# Editing an antibody against a DUF190 protein

A tryptophan sits between an arginine and a pair of histidines in a loop of the target, a DUF190 domain-containing protein from Cyanophyceae. This loop and the neighbouring helices form the site for an antibody Fv. All structures and outcomes here are computed, and none is measured.

Target sequence: MIWQQLTIYIGESDRWHHQPLYTALIELARKQGLPGATATRAIAGFGKHSTIHTTHLLELSSDLPVVVTIIDRGEAISQFLPLVREMVKDGLVTLHTVEVLHHAPTS

Starting design: VH: QVQLQQSGAELMKPGASVKISCKATGYTLLLKGIEWVKQRPGHGLEWIGEITILVGIVHYNEKFKGKATFTADKSSNTAYMQLSSLTSEDSAVYYCARSNDSEPDTFAYWGQGTSVTVSS VL: DIKMTQSPSSMYASLGERVTITCKASQDISKWLNWFQQKPGKSPKTLIYRADKLEDGVPSRFSGSGSGQDYSLTISSLEYEDMGIYYCLQLYSSPPTFGSGTKLEIK

Modelled complex:
């Protein structure tokens, strides 16, 4: 059984329907029964438009990178990926194999 | 070509429930939703919420939680809205709407509307 | 919720006149605004999406403009079939909210 990490690189100001894209991705993962999803806000970064984004300007709510991470079995990731592709137009999506050393039972 | 066909007018008693249907054609995207909108005479338009027919994801306007419940039947491409505990304030025309495939949130297609009248 | 203040509430105009209807949002909505037309007894019809993009099949005499909190719908030369009620809708933040409408009547 292969476990995979799906990693989604997007902007904090990216949107899906009337909400932030990272929020929408987490909500979708929950509704699809995935065991978890985590959004991590970057301190700095740049993307598609080569504009550097950072918080060192007194937290001026710039469009910081956000990374959404989902770890599950390869079959579950494969079923989820088509939904991610509809939502993420300008972001980077990567996939790699992980070795899960411990996981708690889900209800 | 996308078309939205709604169920017919309903005359209801206070306290009853009503279920409105919206049959859609032409779905090709997993996350394209059906939007529900309320129009009362003199009160303009209010967004009730949305449902994706193919995956069953719902979002409600907080104002309508407990009043409206969305379901869908993907085999018939039909979305449903149930209104519970009807009062005269629920008397309105209810529309379903859908955005086109290429752009989000266009509301390009509208059903013909379903009139719900709650006798006082 | 984002409040949409639409003006005027009603107006009379002559055929061939230039007509402008405005909406002001209670916060920056980043051009996530649609304009709709509703004729008596009919469903709403989308004219403009994303503040300034013309929906397919809508006559080119209709145009939208604006940014931030302030948005306008313009009819460059009023025609008889343009009579009806016009609404704006913000789609930046949930819940989406409509303006109160502008009734356009032809003298």
């Amino acid at each position: 059984m292969i476990w995979q990490q799906l990693t989604i690189y997007i902007g904090e100001s990216d949107r899906w329907h009337h909400q932030p894209l990272y929020t929408a991705l987490i909500e979708l993962a929950r509704k699809q029964g995935l065991p978890g999803a985590t959004a991590t806000r970057a301190i700095a970064g740049f993307g598609k438009h080569s504009t550097i984004h950072t918080t060192h300007l007194l937290e001026l709510s710039s469009d910081l990178p956000v990374v959404v991470t989902i770890i599950d079995r390869g079959e579950a990731i494969s079923q989820f990926l088509p939904l991610v592709r509809e939502m993420v137009k300008d972001g980077l999506v990567t996939l790699h194999t992980v070795e899960v050393l411990h996981h708690a039972p889900t209800s | 070509q996308v078309q939205l066909q709604q169920s017919g007018a309903e005359l209801m008693k206070p306290g009853a429930s009503v279920k409105i249907s919206c049959k859609a054609t032409g779905y090709t995207l997993l996350l394209k939703g059906i939007e529900w909108v309320k129009q009362r005479p003199g009160h303009g338009l209010e967004w009730i919420g949305e449902i994706t027919i193919l995956v069953g994801i719902v979002h409600y306007n907080e104002k309508f939680k407990g009043k409206a419940t969305f379901t869908a039947d993907k085999s018939s491409n039909t979305a449903y809205m149930q209104l519970s505990s009807l009062t005269s304030e629920d008397s309105a025309v209810y529309y379903c709407a859908r955005s086109n495939d290429s752009e989000p949130d266009t509301f390009a297609y509208w059903g013909q509307g379903t009139s719900v009248t709650v006798s006082s | 919720d984002i409040k949409m203040t639409q003006s005027p509430s009603s107006m009379y105009a002559s055929l061939g006149e230039r007509v402008t209807i405005t909406c002001k949002a209670s916060q920056d909505i980043s051009k996530w605004l649609n304009w709709f037309q509703q004729k008596p007894g009919k469903s709403p019809k989308t004219l403009i999406y994303r503040a300034d993009k013309l929906e397919d099949g809508v006559p080119s005499r209709f145009s939208g403009s604006g940014s931030g909190q302030d948005y306008s719908l313009t009819i460059s030369s009023l025609e008889y079939e343009d009579m009806g009620i016009y609404y704006c809708l913000q789609l930046y933040s949930s819940p989406p909210t409509f303006g109160s409408g502008t009734k356009l009547e032809i003298k």

Numbering runs sequentially along each chain, and binder residues are marked heavy or light. The starting design is the first running best.

## Step 1: heavy V55E, heavy D105H, light Y92S

This variant's predicted affinity for the target falls sharply, and no reliable pose emerges. Heavy V55 in CDR-H2 normally rests against target L83, a poor partner for a charge. Light Y92 in CDR-L3 lies along target R15, and serine removes its ring. Heavy D105 in CDR-H3 only grazes target H17 and H18. Any of these edits could be responsible.

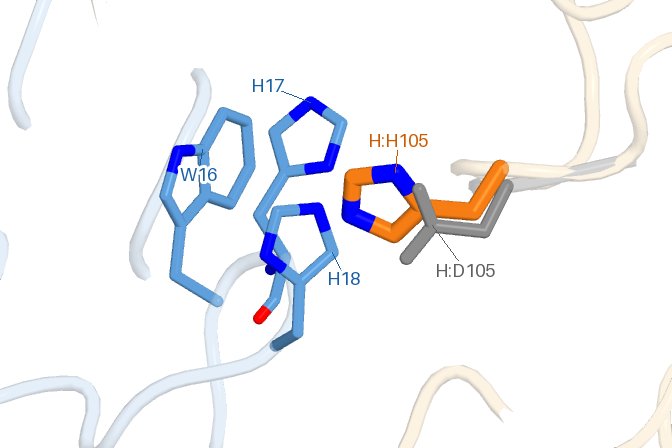
Heavy D105H laid onto the earlier pose near target W16, H17 and H18, with the old side chain gray, the new one orange and target residues blue. In every panel, a dashed line is a polar contact in that particular model; the text goes by what most predictions agree on, which may be fewer bonds.

## Step 2: heavy L29K, heavy L31Y, light P96D

These changes seem to hurt predicted binding badly, leaving the placement uncertain. In CDR-H1, heavy L29 has no steady contact, but heavy L31 fits against target W16, L83 and E86, where tyrosine may be too bulky. Light P96D puts a charge in place of a ring touching target H18.

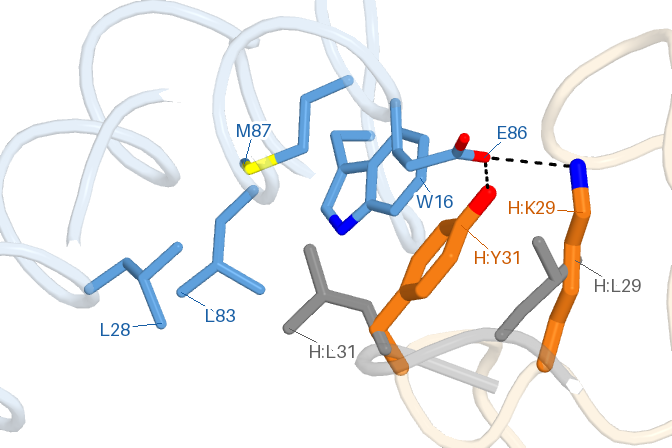
Heavy L31Y and L29K with target W16, L28, L83, E86 and M87.

## Step 3: heavy L29N, heavy E35H, heavy V55P

Against the running best, this set is predicted to underperform by a wide margin. Heavy L29 holds no steady contact and heavy E35 only brushes target H17. Proline at heavy 55 could distort the loop that meets target L83, but no dependable pose is available to check.

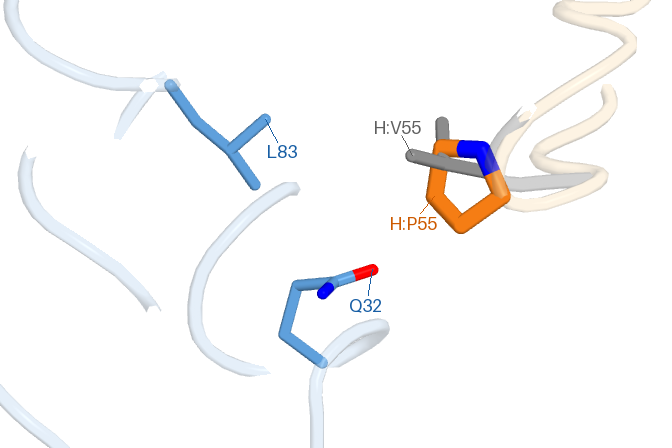
Heavy V55P laid onto the earlier pose near target Q32 and L83.

## Step 4: heavy L31H, light Y92F

Predicted affinity drops steeply, again without a credible pose. Histidine brings a polar ring to the largely hydrophobic patch around target W16 and L83. Phenylalanine keeps the ring beside target R15 but loses the hydroxyl. The original hydrogen bond there uses the backbone of light Y92, so the contacts give no clear reason for that loss to matter.

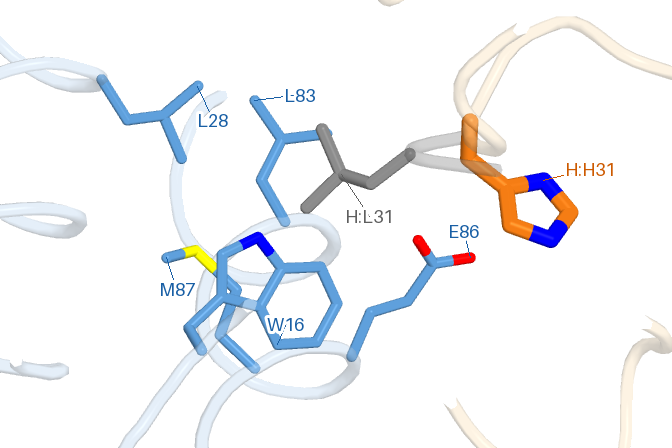
Heavy L31H laid onto the earlier pose among target W16, L28, L83, E86 and M87.

## Step 5: heavy D105N, light Y92F

The pair seems to hurt greatly, and the modelled complex has no settled arrangement. Asparagine removes a charge at the fringe of target H17 and H18 while keeping the shape. Light Y92F recurs from step 4, which makes it a suspect without isolating it.

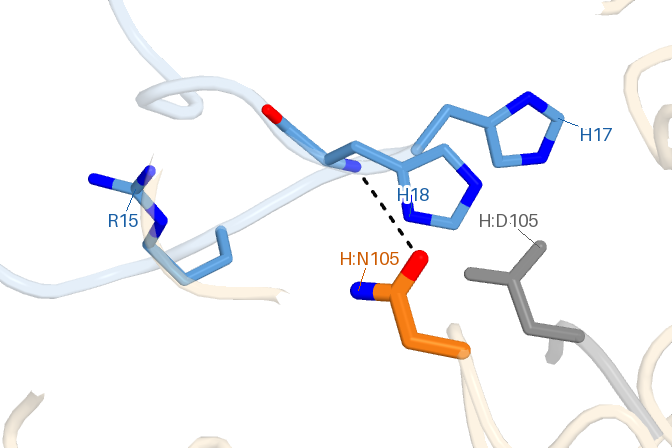
Heavy D105N with target R15, H17 and H18.

## Step 6: heavy H59Y, heavy D105Y

This set stands far below the running best in the prediction and yields no trustworthy pose. Heavy H59 in CDR-H2 hydrogen-bonds to target E27, and a longer tyrosine may miss that geometry. Tyrosine at heavy 105 could also crowd the target's histidines.

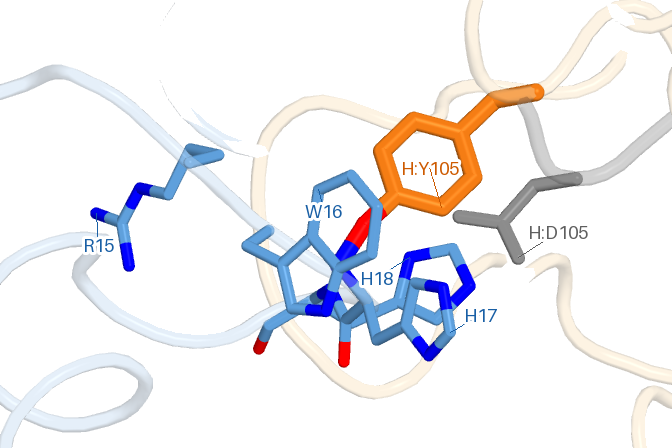
Heavy D105Y with target R15, W16, H17 and H18.

## Step 7: light W32Y, light S93N

Predicted affinity increases, and this variant becomes the running best. Light W32 in CDR-L1 only skims target R15, whereas tyrosine lies against it and hydrogen-bonds to its backbone. Light S93 has only glancing contacts, while asparagine also hydrogen-bonds to R15. Both residues offer polar groups that plausibly suit an arginine in a loop, though their shares cannot be separated.

Elsewhere, heavy E35 bonds to target H18, the heavy L31 backbone bonds to target H17, and heavy P104 meets target W16. Heavy I57 leaves target L28.

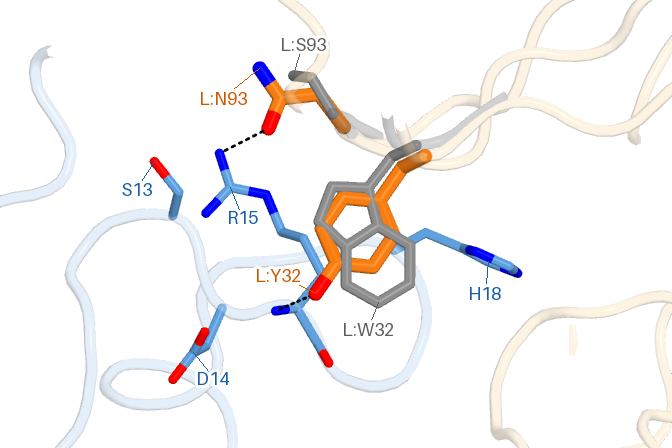
Light W32Y and S93N, with the old binder laid onto the new pose, near target S13, D14, R15 and H18.

## Step 8: heavy E35Q, light Y92E

These changes seem to hurt predicted binding severely, and the pose becomes unreliable. Glutamine neutralizes the heavy-chain acid that now bonds to target H18. Glutamate at light 92 might look like a partner for target R15, but it replaces a tyrosine that both stacks against and hydrogen-bonds to that residue.

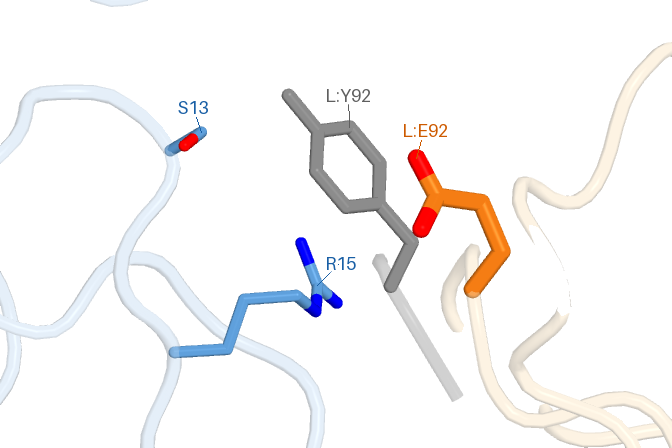
Light Y92E with target S13 and R15.

## Step 9: heavy L31Y

Alone, this edit is predicted to underperform the running best. Leucine nestles among target W16, L28, L83, E86 and M87, with backbone hydrogen bonds to target H17 and E86. Tyrosine retains only the packing on L83 and E86. The gains, including a salt bridge from heavy K32 to target E86, do not compensate. The pocket appears to prefer a branched aliphatic side chain to a polar ring.

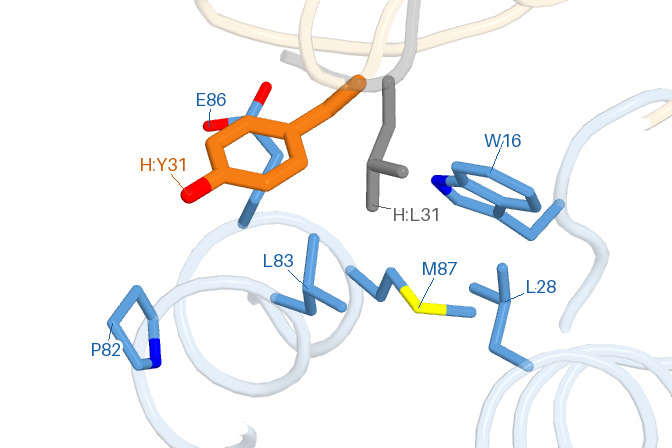
Heavy L31Y with target W16, L28, P82, L83, E86 and M87.

## Step 10: heavy T52P, heavy D105M

The variant's predicted affinity decreases. Proline in CDR-H2 sits against target H17 more fully than threonine does. However, methionine has no steady contact, giving up aspartate's hydrogen bond to the target H17 backbone and its packing on target H18. Heavy L31 also loses target W16 and H17. Lost polar anchoring may explain the result, as may a shift caused by the proline.

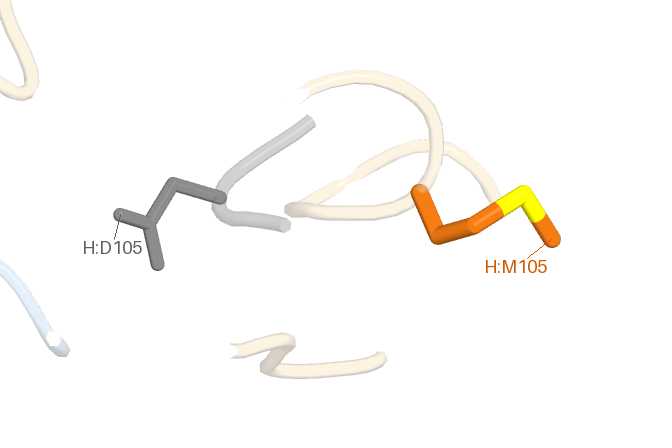
Heavy D105M, with the old binder laid onto the new pose and no target residue close enough to draw.

## Step 11: light Y32K, light L91N

The pair seems to hurt in the prediction. Lysine still touches target R15, but loses tyrosine's bond to its backbone and places like charges together. Asparagine at light 91 pulls back from target H18, which leucine covers. Heavy D105 and F107 gain contacts with the target's histidines, apparently too little to offset this.

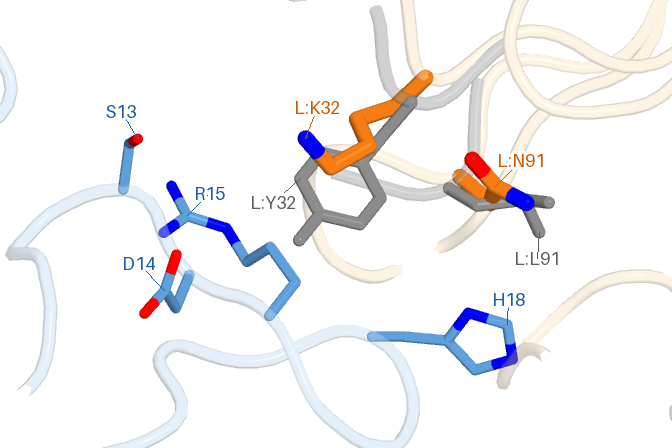
Light Y32K and L91N with target S13, D14, R15 and H18.

## Step 12: heavy T52I

This edit is predicted to outperform the running best and is carried forward. Threonine scarcely reaches target H17, while isoleucine packs against both target W16 and H17. It keeps the branched shape and adds nonpolar surface, which likely suits these rings.

Heavy L30, V55 and I57 also pick up target P82, L28 and E27, respectively. The gain comes despite heavy L31 losing its bond to target H17 and its packing on target E86.

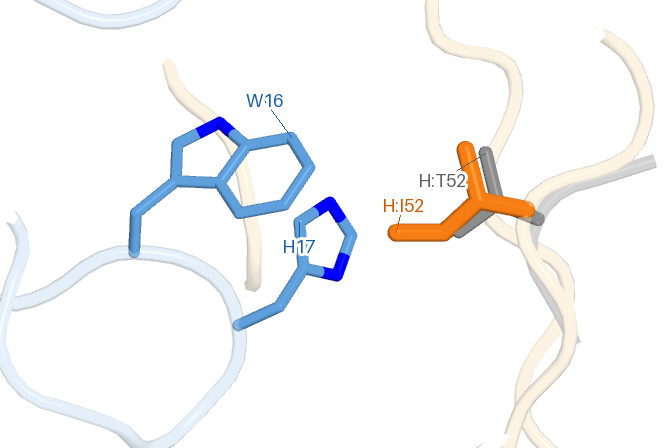
Heavy T52I with target W16 and H17.

## Step 13: heavy E103D, heavy D105N, light S94L

Predicted affinity rises, making this the running best. Heavy 103 has no steady contact before or after. Heavy N105 keeps aspartate's bonds to the backbone of target H17 and H18 and extends them to target R15, trading packing on the histidines for packing on R15. An amide can both donate and accept hydrogen bonds, which may suit this backbone.

Light L94 preserves serine's backbone bond with target H18 and adds side-chain contact with H18 and target Q19. No edit can be credited alone, but heavy D105N, also present in step 5, is evidently tolerated in this setting.

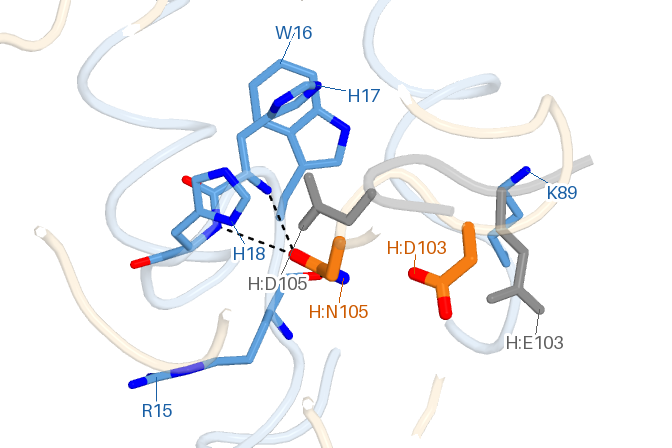
Heavy D105N and E103D with target R15, W16, H17, H18 and K89.

## Step 14: heavy S102A, heavy P104H

These changes seem to do little to predicted binding, and neither is kept. Alanine drops serine's faint contact with target K89. Histidine swaps proline's packing on target W16 and H17 for target E86 and K89, bonding to the E86 backbone. Heavy T106 and F107 gain histidine contacts, while heavy N105 loses its bonds to target R15 and H17. The exchange looks roughly even.

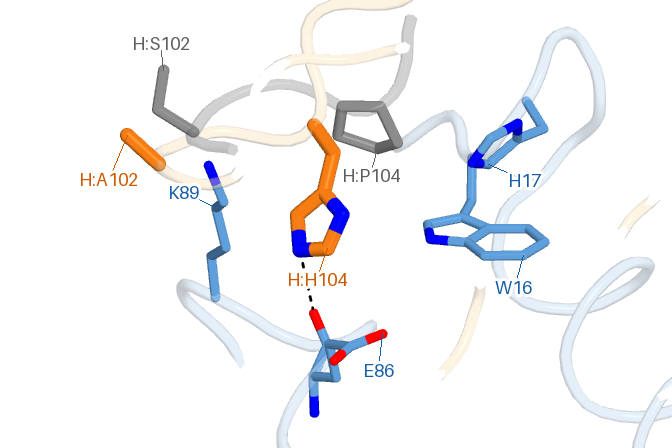
Heavy P104H and S102A with target W16, H17, E86 and K89.

## Step 15: heavy G56D

The prediction for this edit roughly matches the running best, which stays. Glycine in CDR-H2 lies just within reach of target K31. Aspartate hydrogen-bonds to it through its own backbone, but no salt bridge appears, perhaps explaining why the added charge brings no clear benefit.

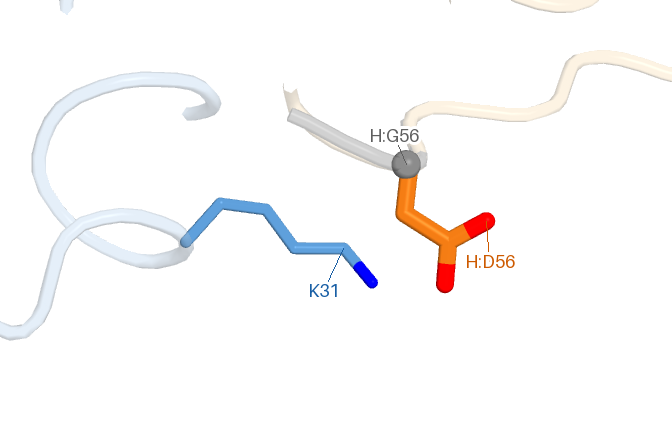
Heavy G56D with target K31.

## What this target wants

The overall best comes from step 13 and carries heavy T52I, E103D and D105N with light W32Y, S93N and S94L. It is predicted to be far better than the start, with moderate confidence in its interface.

Final design: VH: QVQLQQSGAELMKPGASVKISCKATGYTLLLKGIEWVKQRPGHGLEWIGEIIILVGIVHYNEKFKGKATFTADKSSNTAYMQLSSLTSEDSAVYYCARSNDSDPNTFAYWGQGTSVTVSS VL: DIKMTQSPSSMYASLGERVTITCKASQDISKYLNWFQQKPGKSPKTLIYRADKLEDGVPSRFSGSGSGQDYSLTISSLEYEDMGIYYCLQLYNLPPTFGSGTKLEIK

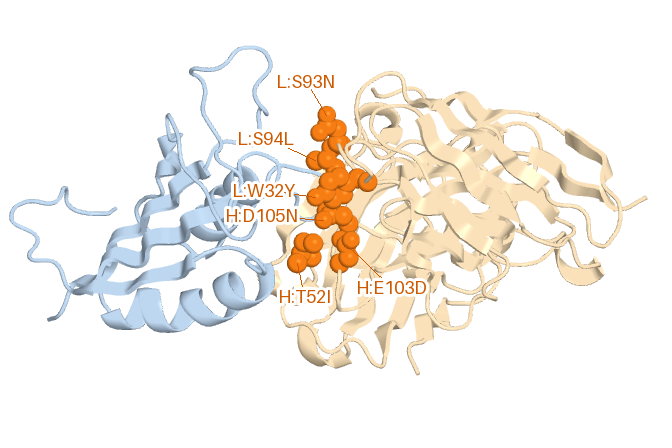
The final complex, with the target pale blue, the binder pale orange and side chains that differ from the start as orange spheres.

The predictions favor aliphatic side chains around target W16 and the adjoining helices. The clearest cases, each tested alone, are leucine at heavy 31 and isoleucine at heavy 52. Heavy L30, V55 and I57 extend this packing, and heavy H59 bonds to target E27.

Along the target loop, the favored design mixes hydrogen bonding with close packing. Light Y32, Y92 and N93 surround target R15, and heavy N105 bonds to the loop's backbone. Heavy E50 and E35 bond to target H17 and H18, respectively, while light L91, L94 and P96 cover H18.

The predictions argue against tyrosine at heavy 31. Evidence from combined edits also cautions against replacing light Y92, placing lysine beside target R15, or putting bulky residues at heavy 105. New hydrogen bonds at the rim, from heavy 56 or 104, bring no clear predicted gain.